Mutations in a minibinder against a bacterial YceI-like protein

The binder covered a patch of strands and adjoining loops on a bacterial lipid/polyisoprenoid-binding YceI-like domain-containing protein, where hydrophobic side chains lay among acidic ones. Nothing was measured experimentally; all structures and binding effects were computed.

Target sequence: MAKWNIDPDHSVAGFSIRHLMITNIRGTLTGITGTILFDPDDIANSSVEATLPVAGISTGNKKREEHLMTADFFEAERFPTITFRSTKVEKIGSNRGKIAGDLTMHGVTRPVIMETEYFGPLKGPAELGGETTLGFAASLRINREDYGIMWNVPFDKANLMVGREVDITLDIEADLAE

Starting binder, 70 residues: MLEEIQAYVARFSGRRTRQFLLRRFQRFLARTQAHHASPGPSPEERDRNRRRIAFSRLMVEEFQKALAAQ

The two are predicted to dock like this:
């Protein structure tokens, strides 16, 4: 079982939230760091620990990004990072698994399960240094209100402008540690 | 060079694996181009950078072709 360091320059989380029940607001979160203990012969022995800086959020709208840093949302001065620590990994296919773990966001920790596809380990060509790389693609859905992120604007008596469910995708690259 | 690259690309048939590797080689190409353009490299390093840039460009092209065919 080998240790892998998440490459913050090539790892990204994407998120999507329903707006006005018609469209989606989308963003990305970059600067993801962490470690993966990966057992390619029995992935159930594997584990992951990751840290995501709230400051790495991009939505293409600077005023929205500034608002997301306030106490209405992430409260970034108090809670500058999102963290994940796996608690269980289960194989569900030849290159697929489920990763259960504790997601901490806005100072609140909740258990989550994500479906994951993995790639590698993949040895690079000797001409370019021969580095070995591990890749992951994962997805999950959360309810932001479970983390105390409650901000909204009423649309009418029954509806709110911003959805509670957040669809999250992860594209992770990691390099073999020494 | 092209034959070696085509053999490497042929080792991988999955779309997501190909997308993963394409992004890795694009990053390597960009870093090597930046180093090559900087004032620091020796003449020997510049020669190595030229070879690595050429190799990486072909690698990117071959993965792009493989992805487009799927």
């Amino acid at each position: 079982m080998a240790k892998w360091n998440i490459d913050p320059d090539h790892s990204v989380a994407g998120f999507s939230i329903r707006h006005l029940m018609i469209t989606n607001i989308r963003g990305t979160l970059t600067g993801i760091t962490g470690t993966i203990l990966f057992d390619p012969d029995d992935i159930a022995n594997s584990s992951v620990e990751a840290t995501l800086p709230v400051a790495g959020i991009s939505t293409g709208n600077k005023k929205r990004e500034e608002h997301l840093m306030t106490a209405d949302f992430f409260e970034a001065e108090r809670f500058p990072t999102i963290t994940f620590r796996s608690t269980k990994v289960e194989k569900i296919g030849s290159n697929r698994g489920k990763i259960a773990g504790d997601l901490t966001m806005h100072g609140v920790t909740r258990p989550v399960i994500m479906e994951t596809e993995y790639f590698g380990p993949l040895k690079g060509p000797a001409e370019l240094g021969g580095e070995t790389t591990l890749g992951f693609a994962a997805s999950l859905r959360i309810n932001r209100e479970d983390y105390g992120i409650m901000w909204n604007v009423p649309f009418d008596k029954a509806n709110l402008m911003v959805g509670r469910e957040v669809d999250i995708t992860l594209d992770i690259e990691a390099d073999l540690a020494e | 060079m092209l034959e070696e690259i085509q053999a490497y690309v042929a080792r991988f048939s999955g779309r997501r694996t190909r997308q993963f590797l394409l992004r890795r080689f694009q990053r390597f190409l960009a870093r090597t181009q930046a180093h090559h353009a900087s004032p620091g490299p020796s003449p020997e390093e510049r020669d190595r950078n030229r070879r690595r840039i050429a190799f990486s460009r072909l690698m990117v092209e071959e993965f792009q072709k493989a992805l487009a065919a799927q």

Each design was made from the template, the best binder up to that point. Residues belong to the binder unless described as the target's.

The first design was R24→N + F55→L. On helix 2, R24 had formed salt bridges with target E131, E173 and D175 and hydrogen-bonded to target T133; on helix 3, F55 had covered target P125, E127 and L128. The variant was predicted to be a far weaker binder than the template. It had no reliable pose, and lost charge pairing or lost aromatic surface could have been responsible.

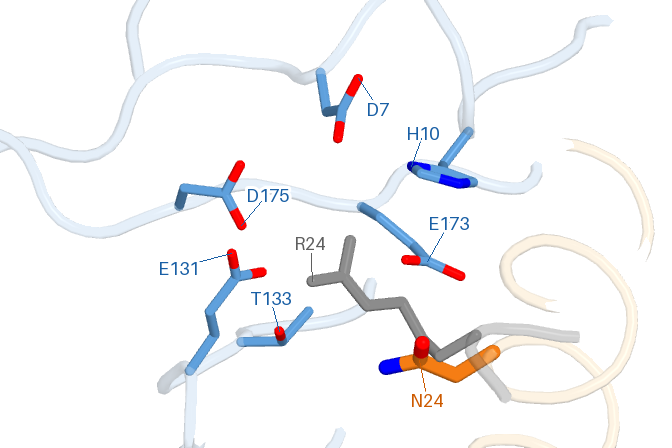
R24→N near target E131, T133, E173 and D175, with the old side chain gray, the new one orange and target residues blue. In every panel, a dashed line is a polar contact in that particular model; the text goes by what most predictions agree on, which may be fewer bonds.

F12→W + S56→M changed a loop residue resting on target L122 and a helix 3 residue grazing target L128. Predicted affinity remained about the same. W12 still met target L122 and M56 settled against target L128, but T17, R24 and R27 lost contacts, possibly offsetting any gain.

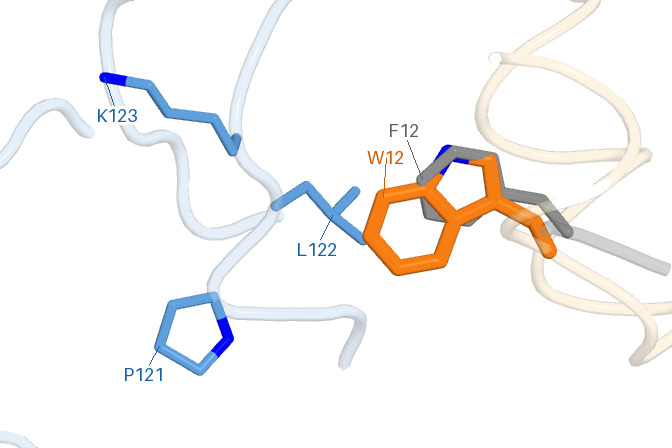
F12→W beside target P121, L122 and K123.

F20→K replaced a helix 2 ring lying across target L122, T133, G135 and E173. Modelled binding suffered greatly. No dependable pose emerged, suggesting that this patch needed a broad nonpolar face, which a flexible, charged lysine lacks.

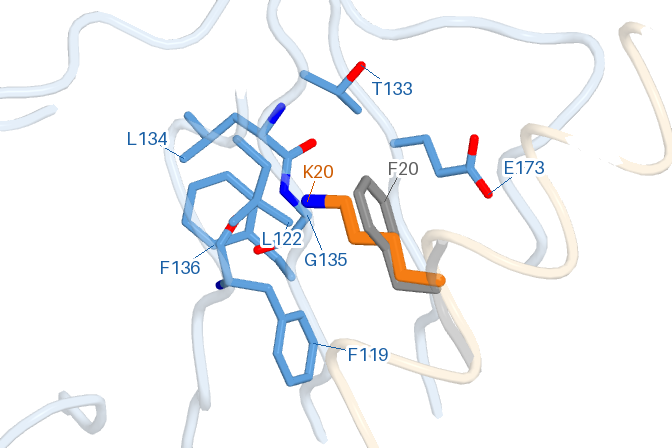
F20→K, overlaid on the template's pose, near target L122, T133, G135 and E173.

F25→M + R31→M altered helix 2, where F25 had contacted target P125 and L128 and R31 had brushed target H10. The variant underperformed the template in predicted binding. Its placement was uncertain; losing the ring against proline was a plausible cause, though neither mutation was tested alone.

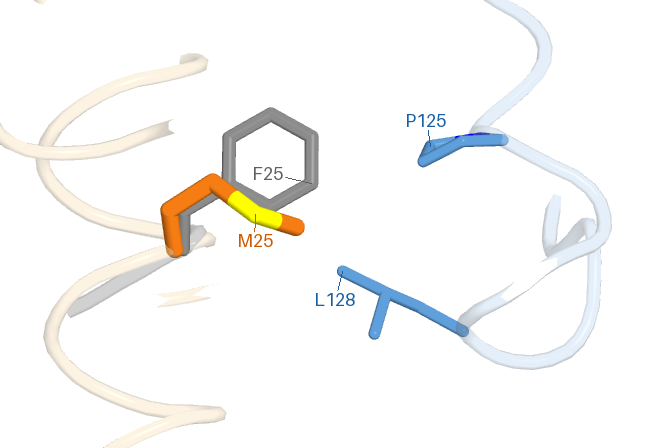
F25→M, overlaid on the template's pose, near target P125 and L128.

R52→V shortened a helix 3 side chain that had leaned on target L128. With this mutation, computed binding went down. There was no reliable pose to inspect, but valine may have been too short to reach the target loop, and its branching suits helices poorly.

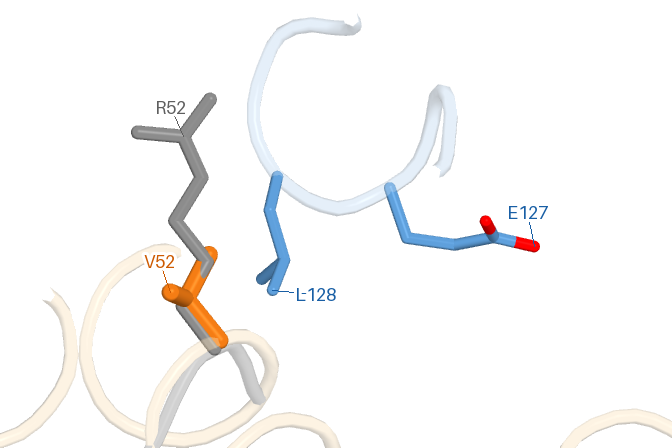
R52→V, overlaid on the template's pose, near target E127 and L128.

M59→L changed a helix 3 residue that had rested on target P125. This variant was predicted to be much the stronger binder and became the template. L59 only skimmed target P125 and L128, so contacts did not explain the gain. The less flexible leucine may have steadied the binder's own helices.

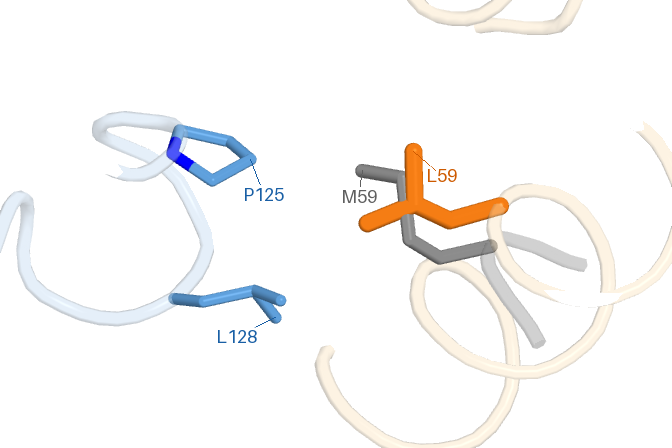
M59→L beside target P125 and L128.

F55→A removed the ring covering target P125, E127 and L128. The mutation weakened predicted affinity. A55 reached only target E127, and F20 lost contact with target L122, T133 and E173, although R23 and R27 gained salt bridges to target D171. The ring probably helped seat the whole binder.

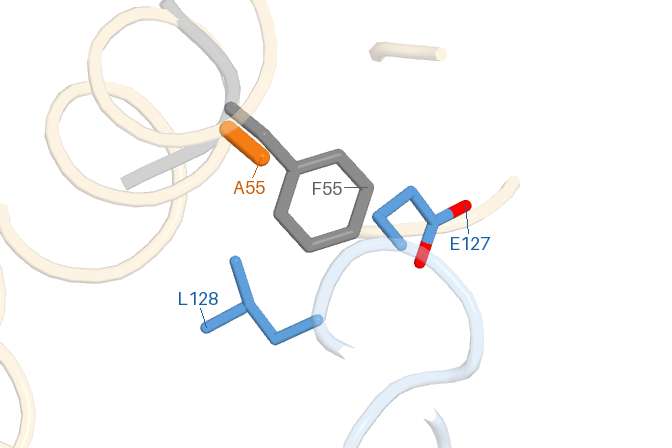
F55→A near target E127 and L128, with the template overlaid on the new pose.

In F25→Y + R31→S, the original residues had lain against target P125 and L128 and hydrogen-bonded to target H10, respectively. Modelled binding was essentially unaffected. Y25 kept the ring's contacts, apparently with room for its hydroxyl. S31 made no lasting contact, but R27 bonded to the backbone of target H10 and R23 paired with target D171, perhaps compensating.

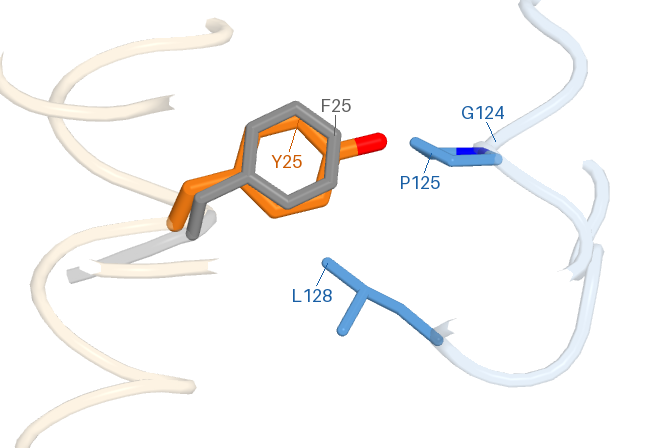
F25→Y beside target G124, P125 and L128.

R24→K + R52→H replaced the arginine engaging target E131, T133, E173 and D175 and the one that touched target L128 and hydrogen-bonded to the backbone of target E127. The variant outperformed the template in predicted binding, and both mutations were carried forward. K24 kept the hydrogen bond to target T133 and the salt bridge to target E173, while H52 preserved its predecessor's contacts. R23 paired with target D171, and R31 shifted from target H10 toward target D9. Smaller polar side chains may have fitted more easily, but neither could be credited alone.

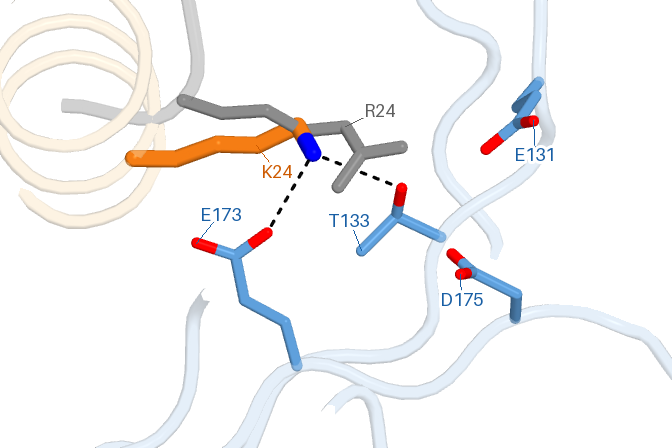
R24→K near target E131, T133, E173 and D175.

F55→Y added a hydroxyl to the ring over target P125, E127 and L128. Computed binding stayed about level. Y55 touched the same residues, suggesting that the shared aromatic ring was what mattered.

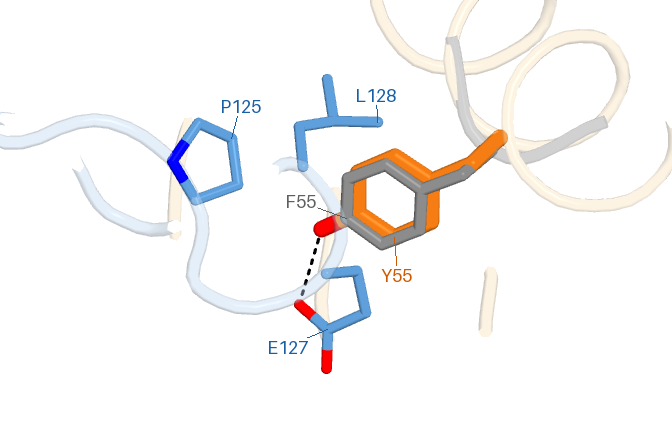
F55→Y beside target P125, E127 and L128.

Y8→A + T17→W involved helices 1 and 2. Y8 had hydrogen-bonded to the backbone of target K123 and lain over target G124 and P125, while T17 had touched target L122. The variant was predicted to be by far the weaker binder. No trustworthy pose was found; alanine may have released the target loop, tryptophan may have crowded the interface, or both.

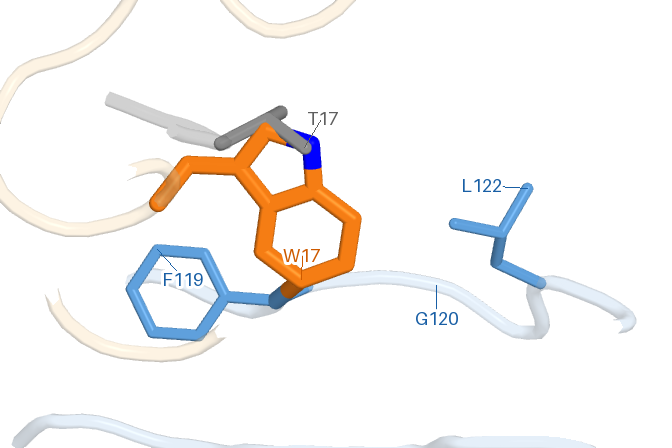
T17→W near target F119, G120 and L122.

R31→K exchanged an arginine that had lain against target D9, forming a salt bridge and a hydrogen bond to its backbone. This left predicted affinity roughly as it was. K31 retained only the salt bridge, so the other interactions probably contributed little.

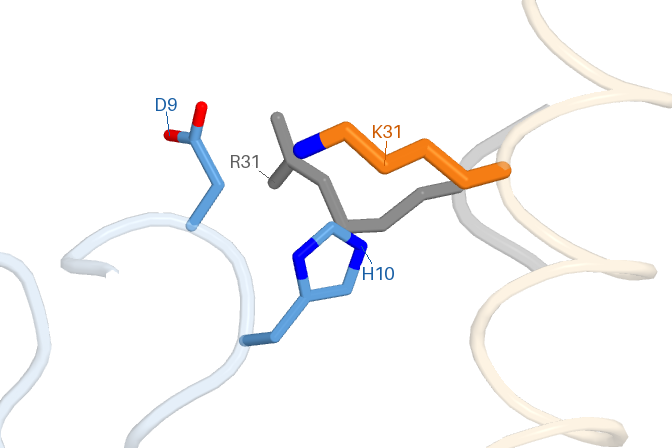
R31→K beside target D9 and H10.

R31→E + S56→A reversed the charge paired with target D9 and trimmed the serine grazing target L128. Modelled binding was little affected. E31 hydrogen-bonded to target H10 instead, and A56 had no stable contact. F20 and R27 gained contacts while R23 and K24 lost some, changes that may have balanced out.

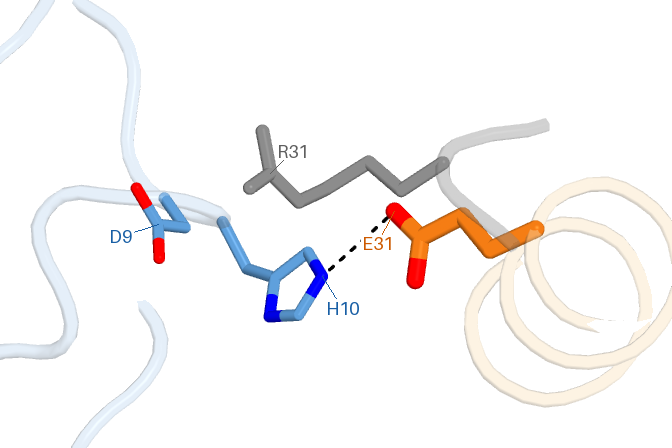
R31→E beside target D9 and H10.

F20→L + K24→N changed the ring then resting on target F119, L122 and G135 and the lysine engaging target T133 and E173. Predicted binding fell far short of the template's. The pose was unresolved and the effects inseparable, but the result was consistent with a need for a ring at position 20 and a positive charge at 24.

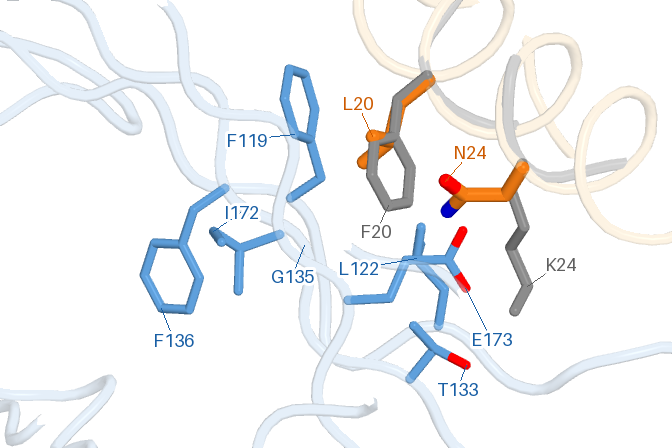
F20→L + K24→N, overlaid on the template's pose, near target F119, L122, T133, G135 and E173.

K24→Y + H52→M replaced the same lysine along with the histidine contacting target L128 and the backbone of target E127. With these mutations, computed binding dropped sharply. No credible pose remained. Tyrosine cannot form a salt bridge with target E173, a plausible cause, although methionine may also have contributed.

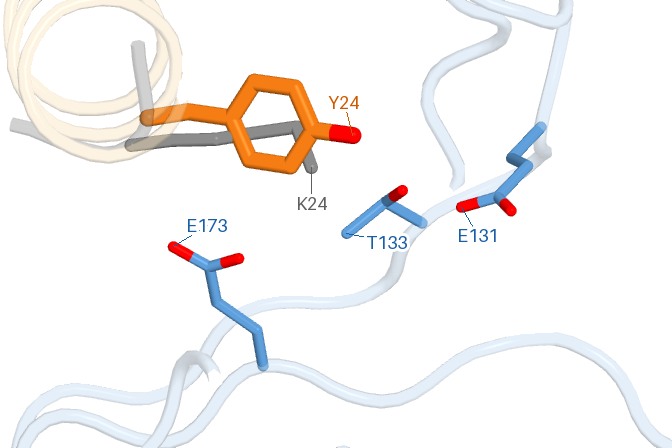
K24→Y near target E131, T133 and E173.

I5→A + R31→E changed a helix 1 residue with no lasting target contact and the arginine paired with target D9. The variant was predicted to be the stronger binder and became the template. A5 stayed clear of the target, while E31 hydrogen-bonded to target H10, which R27 also touched. E4 came against the like-charged target E127, and H52 lost its bond to that residue's backbone. These contacts did not readily explain the gain. Because R31→E had made little difference alongside S56→A, an indirect effect of A5 on helix packing was possible but unproven.

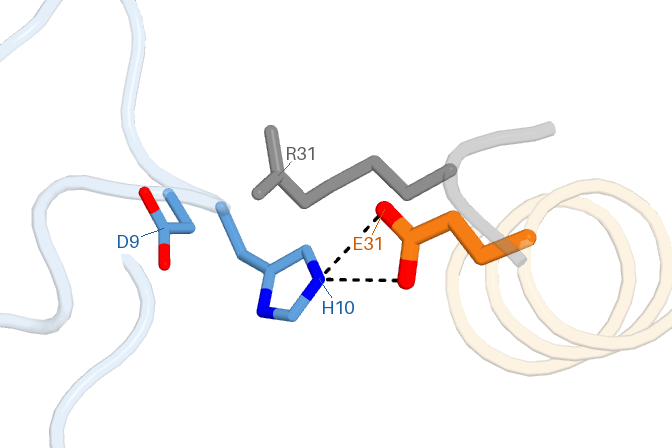
R31→E near target D9 and H10.

The best design overall carried I5→A + R24→K + R31→E + R52→H + M59→L. It was predicted to bind far better than the starting binder, with a confidently modelled interface.

Final sequence: MLEEAQAYVARFSGRRTRQFLLRKFQRFLAETQAHHASPGPSPEERDRNRRHIAFSRLLVEEFQKALAAQ

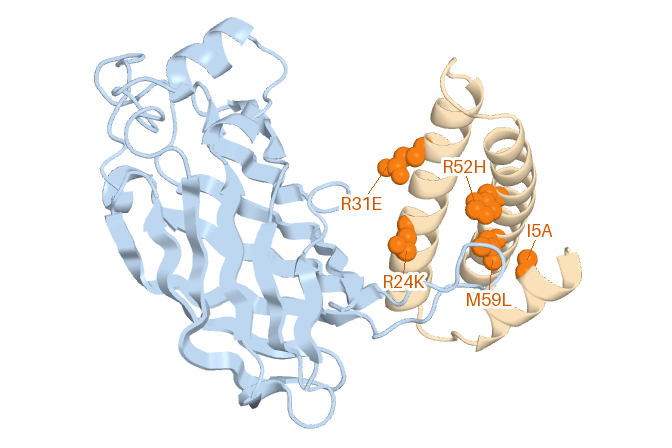
The final complex, with the target pale blue, the binder pale orange and side chains that differ from the start as orange spheres.

The predictions favored a binder that surrounded the target loop from L122 to L128 with aromatic and other nonpolar side chains. Y8, F25 and F55 enclosed target P125; F12, T17, F20 and L21 met target L122; and F28 and H52 helped cover target L128. Phenylalanine or tyrosine served at positions 25 and 55. Against the target's acidic strands, the favored arrangement was phenylalanine at 20 flanked by positive charges, with R16 facing target E117 and lysine or arginine at 24 facing target T133 and E173. Histidine or arginine suited position 52, leucine was strongly preferred to methionine at 59 despite little target contact, and position 31 tolerated either charge.

The predictions argued against lysine at 20, valine at 52 and alanine at 55, each tested alone. On the less direct evidence of paired mutations, they also disfavored an uncharged residue at 24, loss of the ring at 25, and alanine at 8 combined with tryptophan at 17.